# Side-chain changes in a minibinder against an HPr-family phosphocarrier

The target is an HPr-family phosphocarrier protein from Oscillospiraceae.

Target sequence: MLSTLRVMGGGEMVSEEVTVLNLLGLHARPIAKLVKTLSGSGDSVSLWKGDHSADAKDIYQIMMLDAKCGDQLKVCVDGPDESKTLETVVELFRAKFNET

Starting binder sequence: MKEKKEALNEEERRERRRKMNRKIYENIRETLEELEGEEGAEEAKEMLENAWENGELSPEFFQEVLSALAEILDKADEEERRRR

Folding the sequences together gives this model.
Amino acid sequence: MLSTLRVMGGGEMVSEEVTVLNLLGLHARPIAKLVKTLSGSGDSVSLWKGDHSADAKDIYQIMMLDAKCGDQLKVCVDGPDESKTLETVVELFRAKFNET
Amino acid sequence: MKEKKEALNEEERRERRRKMNRKIYENIRETLEELEGEEGAEEAKEMLENAWENGELSPEFFQEVLSALAEILDKADEEERRRR
């Protein structure tokens, strides 16, 4: 329960680092699950690989990250349910998007 | 001339977009083929192939197909989890 870094007083967003653990990386199957999970959310979600960012609701931008197994990404969430949304996204990565 | 250089750069951008669109198309098609028989998979595959053949691959189209794909995947995963 201490895995989440939060900026309380400044309050604009929350973020956490994740690792791509599924063998094929962020291809269409995990992207579909990620975008679907976030479509019910009003939060703004972005993925960062180094200096490159992608809107986590946009398959084109996510594909352009070319995130592969073993890559570390930073997940940034800003919105009314940001802590819950962040936990949900982190769990998708930890569960390897239900694939090998 | 500057106009010729800009036309060549636009052709390069168009080619990069086509390559990315093909990559996305192939990823989605492969996933839908693994889902053959699932409710909605054949309709999504027809929608994808029609847009591919007509050159109508836009970011908006990919989001629509991706949403359909995600619903199929969620239902398949939930049913598998319940049966176990």
């Amino acid at each position: 329960m201490l895995s989440t870094l939060r900026v309380m007083g400044g309050g604009e967003m929350v973020s956490e680092e994740v690792t791509v653990l599924n063998l094929l990386g962020l291809h269409a199957r995990p992207i579909a699950k990620l975008v679907k999970t976030l479509s019910g959310s009003g939060d703004s979600v972005s993925l960062w690989k180094g200096d490159h960012s992608a809107d986590a609701k946009d398959i084109y931008q996510i594909m352009m990250l070319d995130a592969k197994c073993g890559d570390q990404l930073k997940v940034c969430v800003d919105g009314p349910d940001e802590s819950k949304t962040l936990e949900t996204v982190v769990e998708l990565f930890r569960a390897k998007f239900n694939e090998t | 001339m500057k106009e010729k250089k800009e036309a060549l750069n636009e052709e390069e951008r168009r080619e990069r977009r086509r390559k990315m669109n093909r990559k996305i198309y192939e990823n989605i098609r492969e996933t839908l083929e693994e889902l053959e028989g699932e409710e909605g998979a054949e309709e999504a595959k027809e929608m994808l192939e029609n847009a591919w053949e007509n050159g109508e691959l836009s970011p908006e189209f990919f989001q629509e197909v991706l949403s359909a794909l995600a619903e199929i995947l969620d239902k398949a995963d939930e049913e598998e989890r319940r049966r176990r």

All structures here are computed, and each change's effect on binding is predicted rather than measured.

## 1. L73Y

The binder's L73, in helix 3, rests against target R29 and K33. With tyrosine there, the variant underperforms the starting design in silico by a wide margin. No reliable bound arrangement emerges, possibly because the rigid ring needs more room than these long side chains leave.

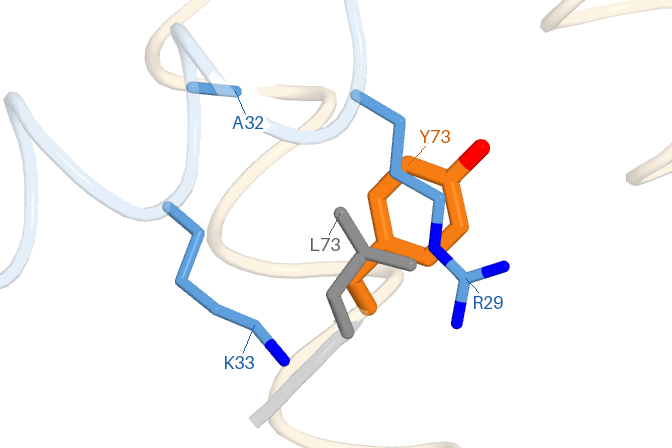
L73Y beside target R29, A32 and K33, with the old side chain gray, the new one orange and target residues blue. Only one of the repeated predictions is pictured each time, with dashes for its possible hydrogen bonds; a bond that most other predictions lack is treated as absent in the text.

## 2. R17Y

R17, in the binder's helix 1, only grazes target Y60. The tyrosine variant underperforms in silico. Its ring does lie against target Y60, so the contacts do not explain the loss, and an added contact is evidently no guarantee of improvement.

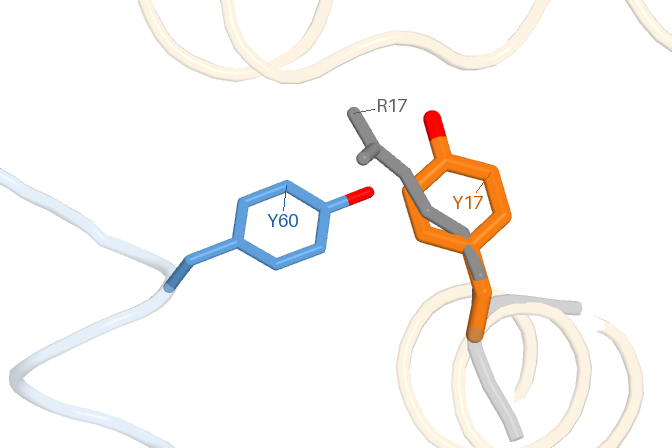
R17Y beside target Y60.

## 3. L66K+E71K

In the binder's helix 3, L66 sits against target A32 and I59, while E71 forms a salt bridge with target K36. Together, the lysines underperform heavily in silico, and the complex cannot be modelled with confidence. One would put charge on a nonpolar patch and the other could repel target K36, but their effects cannot be separated.

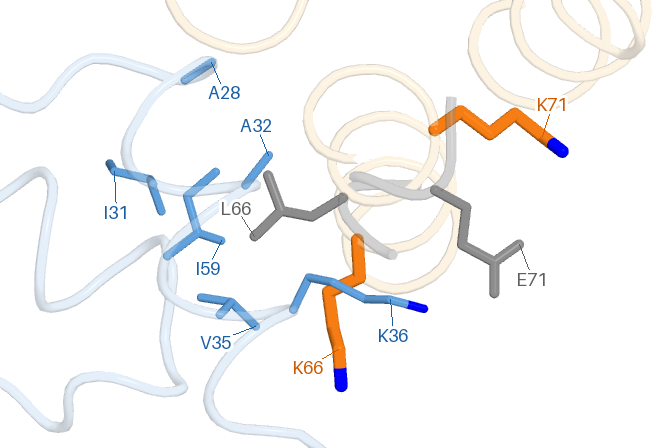
L66K+E71K laid onto the earlier design's pose, with target A28, I31, A32, V35, K36 and I59.

## 4. R17A

This change trims away the binder arginine that brushes target Y60. In silico the variant is on a par with the starting design, which is kept. Alanine makes no lasting target contact, suggesting that the arginine contributes little.

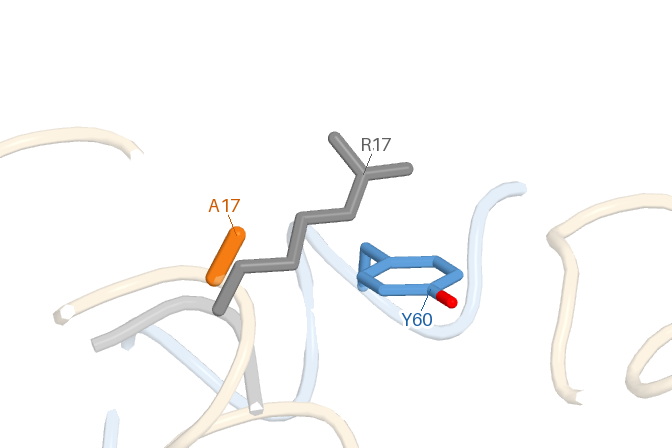
R17A near target Y60.

## 5. N21M+Q63M

The binder's N21, in helix 1, lies against target Y60, and its Q63, in helix 3, skims target V35, K57, D58 and I59. The double methionine variant greatly underperforms in silico. Its placement on the target is uncertain. Losing polar groups near target Y60 and D58 may matter, though either change could be responsible.

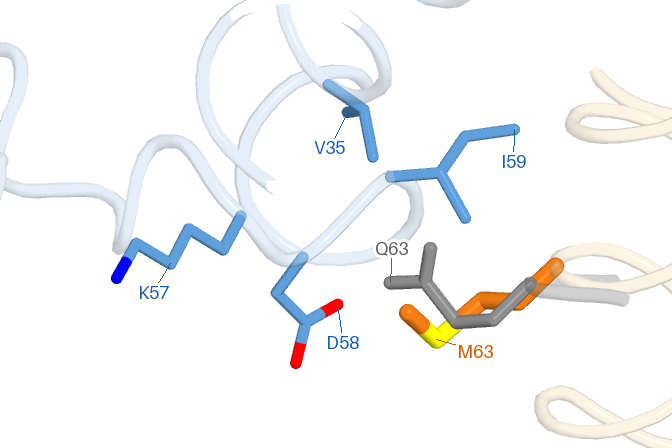
Q63M with target V35, K57, D58 and I59.

## 6. I28L+F62M

Both binder residues make only glancing contact, I28 in helix 1 with target A28 and F62 in helix 3 with target I59. This pair underperforms in silico. L28 now packs against target A28 and M62 against target Y60, which leaves the decline unexplained.

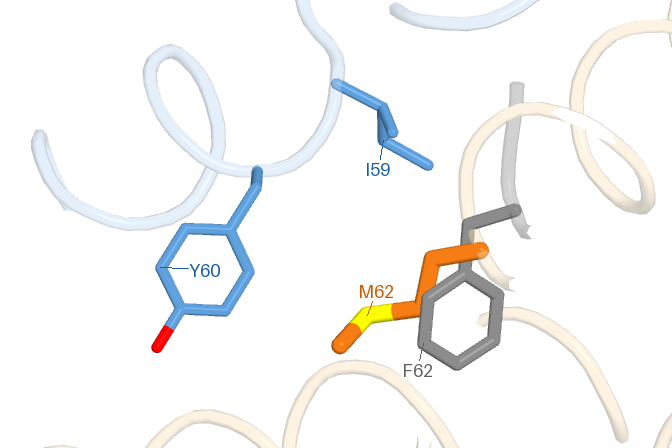
F62M with target I59 and Y60.

## 7. E71P

Proline replaces the binder glutamate that pairs with target K36. The result is severe underperformance in silico. P71 hardly reaches that lysine. Although binder Q63 gains a hydrogen bond to the backbone of target I59, binder T31 and L69 lose their contacts with target R29 and A32, respectively. Proline has neither a charge nor a backbone NH, so it probably disturbs helix 3 as well as removing the salt bridge.

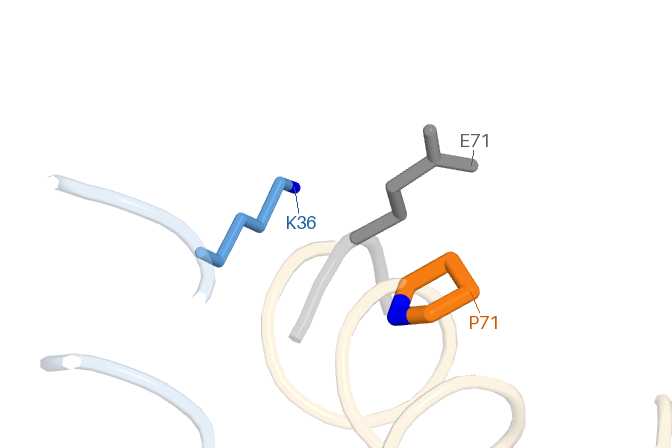
E71P beside target K36.

## 8. N21H

Here the binder asparagine resting on target Y60 becomes histidine. The variant outperforms the starting design in silico and becomes the working design.

H21 both packs against target Y60 and hydrogen-bonds to it, a combination suited to a polar aromatic ring and a likely source of the gain. The wider interface also shifts. Binder M20 gains contact with target D66, and binder L66 with target Y60 and M63. Binder T31, L69 and A70 lose contact with target R29, A32 and K36, respectively.

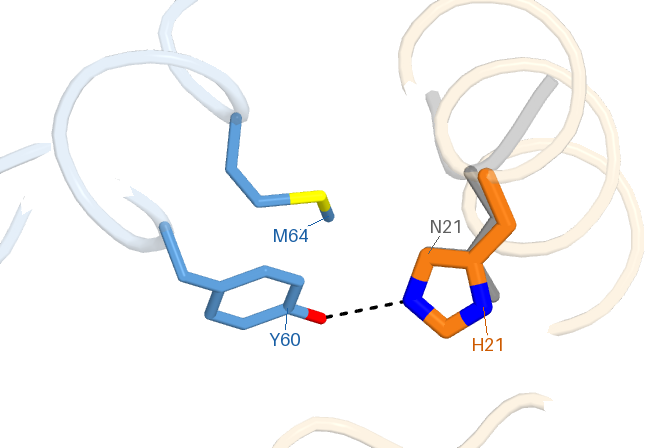
N21H with target Y60 and M64, the old binder laid onto the new pose.

## 9. N27D

The binder's N27, in helix 1, touches target H27 and M63 and hydrogen-bonds to the backbone of target A28. Aspartate outperforms it in silico, and the working design now carries N21H+N27D. D27 preserves these interactions and also packs against target A28. A carboxylate of nearly the same shape may accept the backbone hydrogen bond more readily, and may suit the nearby target H27 and R29.

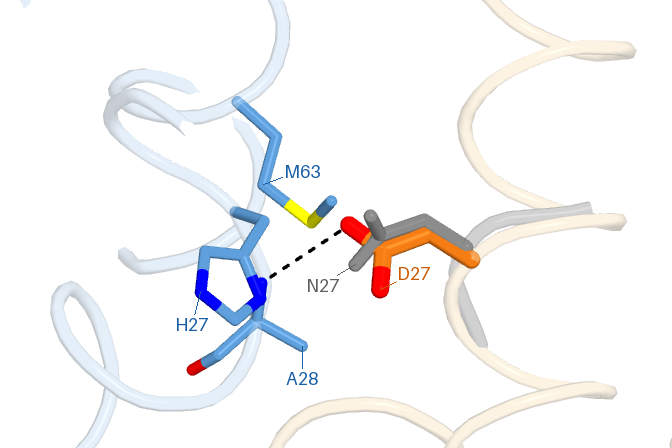
N27D with target H27, A28 and M63.

## 10. L69F+D74E

In the binder's helix 3, L69 is at the edge of contact with target A28, while D74 lies against target K36 and forms a salt bridge with it. Enlarging both yields a variant that underperforms the working design substantially in silico.

F69 reaches target A28 and R29, but E74 scarcely touches target K36. In helix 1, binder I28 gains target M63 as D27 loses it, and I24 loses target Y60 and M64. The broken salt bridge and the displaced packing are both plausible causes, and neither change is tested alone.

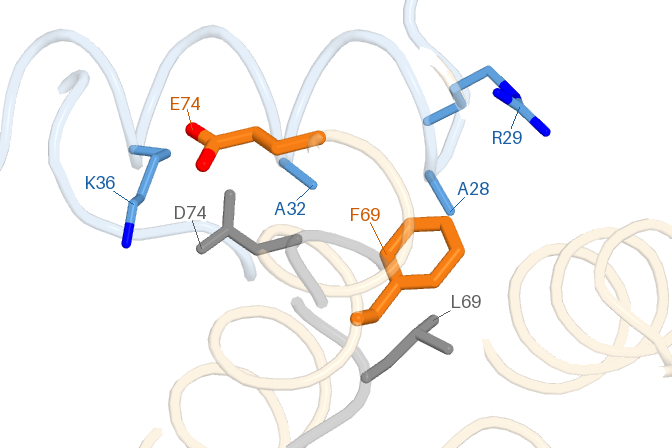
L69F+D74E with target A28, R29, A32 and K36.

## 11. K5D

K5, near the start of the binder's helix 1, has no persistent contact with the target. Reversing its charge leaves performance in silico essentially level, and the change is not adopted. D5 is also out of contact, which probably explains the tolerance.

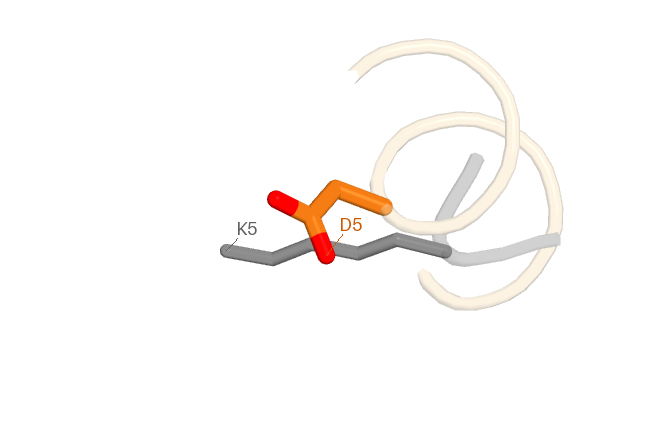
K5D, with no target residue close enough to be drawn.

## 12. L35K

The binder's L35, in helix 1, lightly touches target R29. Lysine underperforms it in silico by a large margin. K35 brings a positive charge close to that arginine, and binder E34 loses its salt bridge there, so repulsion is the likely cause. Binder L66 also leaves target Y60. New contacts, from binder D77 to target R29 and binder A70 to target A32, apparently fail to compensate.

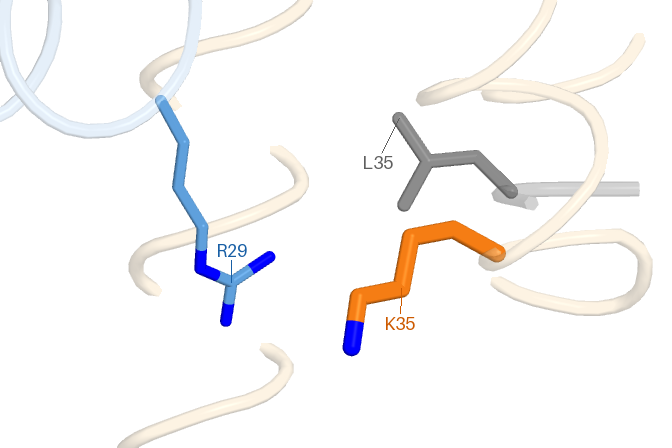
L35K beside target R29.

## 13. L73Y

Tyrosine is now tried in the working design, where binder L73 lies against target R29. Once again it strongly underperforms in silico. Y73 keeps that contact and binder A70 gains one with target K36, but the salt bridge from binder E34 to target R29 disappears, as does the packing of binder L66 on target Y60. Both tyrosine variants are consistent with a site too tight for the ring.

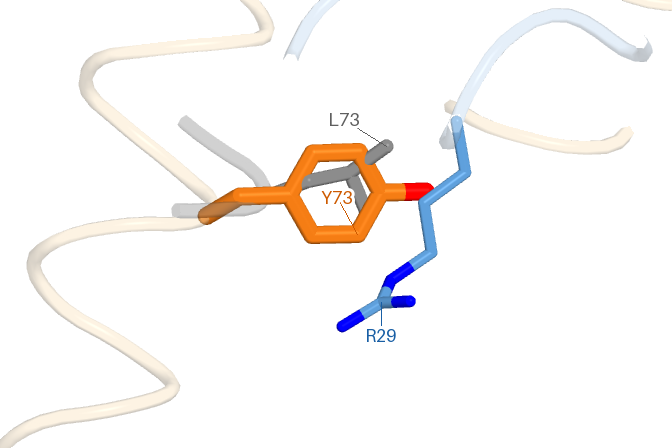
L73Y beside target R29, the old binder laid onto the new pose.

## 14. I24H

The binder's I24, in helix 1, nestles against target Y60, M63 and M64. In silico, the histidine variant underperforms markedly.

H24 touches target M63 and hydrogen-bonds to its backbone, but gives up target Y60 and M64. Binder D27 and L66 also lose packing contacts. Gains elsewhere include a hydrogen bond from binder D27 to target H27, yet added polar bonds seem a poor exchange for a close fit on this hydrophobic patch.

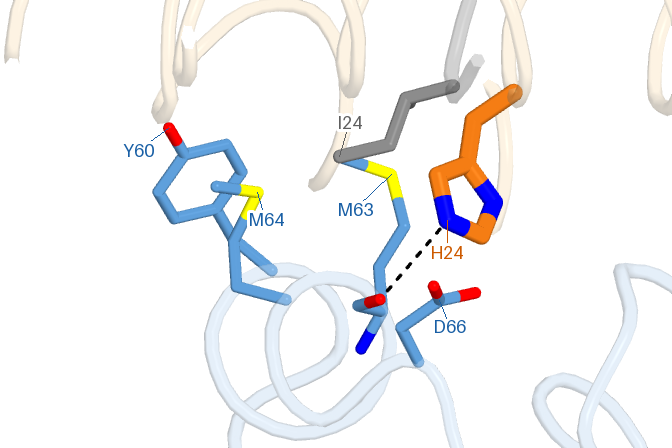
I24H with target Y60, M63, M64 and D66.

## 15. I24V

Valine shortens the same binder isoleucine, which touches target Y60, M63 and M64, by one carbon. This variant also underperforms greatly in silico. V24 still meets target Y60 and M63 but misses M64, and binder L66 loses target M63. Taken with the histidine result, this suggests that the site needs isoleucine's size and shape as well as its nonpolar character.

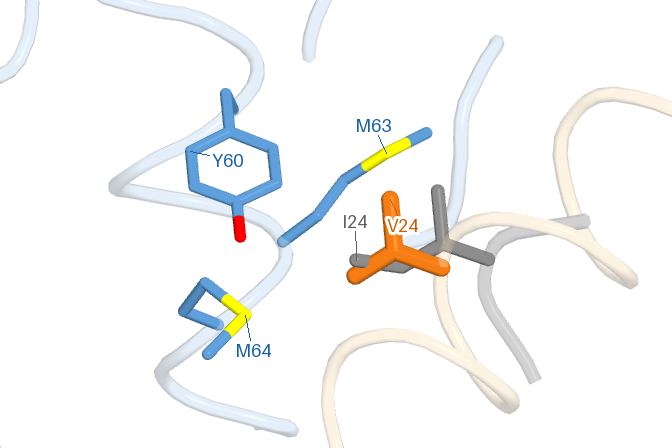
I24V with target Y60, M63 and M64.

## 16. M1N+Q63R

The binder's M1, in the terminal loop, makes no stable target contact, whereas its Q63 now rests on target Y60. The variant outperforms the working design in silico, and both changes are carried forward.

R63 stays against target Y60 and adds a salt bridge with target D58, although binder L66 loses contact with target Y60 and M63. N1 remains clear of the target. The salt bridge is therefore the more plausible explanation, but no variant isolates it.

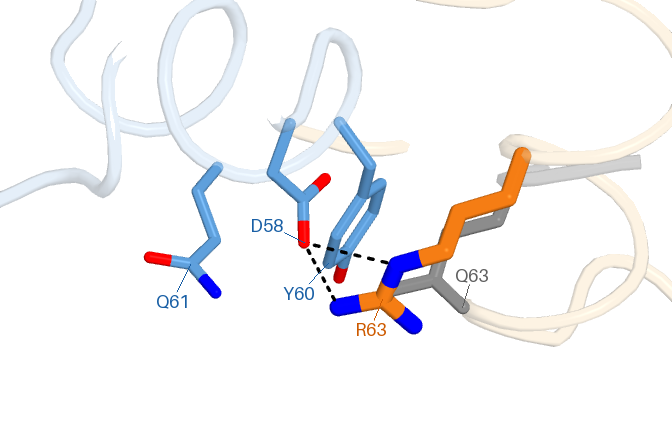
Q63R with target D58, Y60 and Q61.

## 17. A70G

The binder's A70, in helix 3, sets its methyl group against target A32. Glycine underperforms in silico and is not retained. G70 makes only faint contact with that alanine, so the cost probably reflects lost packing, together with glycine's weaker tendency to form a helix.

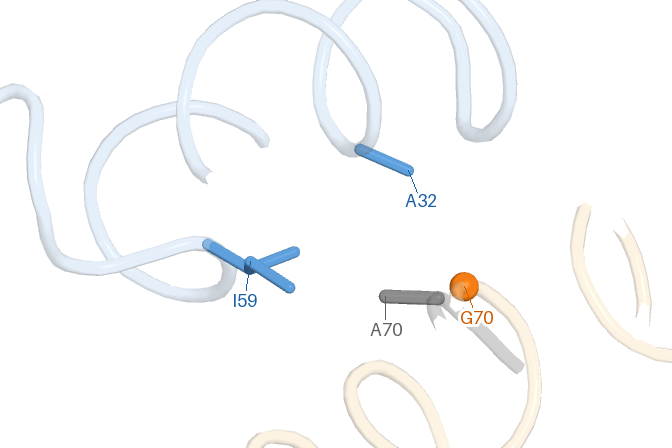
A70G with target A32 and I59.

## What the predictions favor against this target

The best design overall carries M1N+N21H+N27D+Q63R. It far outperforms the starting design in silico, and its interface is predicted with confidence.

Final binder sequence: NKEKKEALNEEERRERRRKMHRKIYEDIRETLEELEGEEGAEEAKEMLENAWENGELSPEFFREVLSALAEILDKADEEERRRR

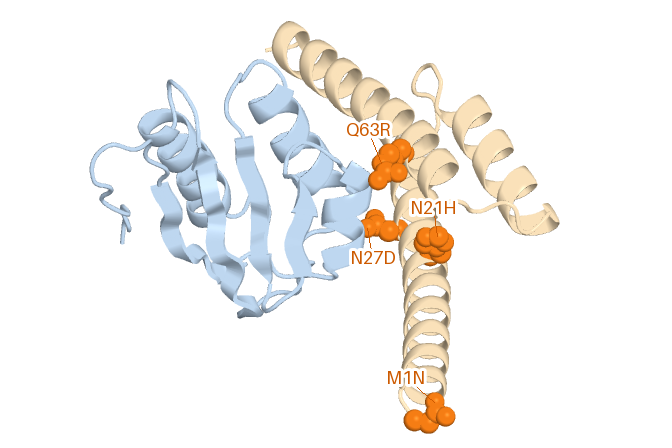
The final complex, with the target pale blue, the binder pale orange and side chains that differ from the start as orange spheres.

The predictions favor close nonpolar packing on the target's I59, Y60, M63 and M64. Binder position 24 does best with isoleucine, which meets target Y60 and M63 in the final model. Binder M20 covers target M64, L66 meets target I59, and P59 and F62 lie against target Y60. Further along helix 3, alanine at 70 suits target A32 and leucine at 73 suits target R29.

Around this packing, the models favor polar groups matched to specific partners. Binder H21 offers target Y60 a ring and a hydrogen bond, and binder D27 bonds to the backbone of target A28. Salt bridges join binder R63 to target D58, binder K23 to target D66, binder E34 to target R29, and binder D74 to target K36. Binder positions 5 and 17 appear to carry little of the interface.

On these predictions, a binder should avoid positive charge beside target R29, tyrosine at its own positions 17 and 73, a smaller or polar residue at 24, and glycine at 70 or proline at 71. New contacts tend not to help when they displace the packing and charge pairs already in place.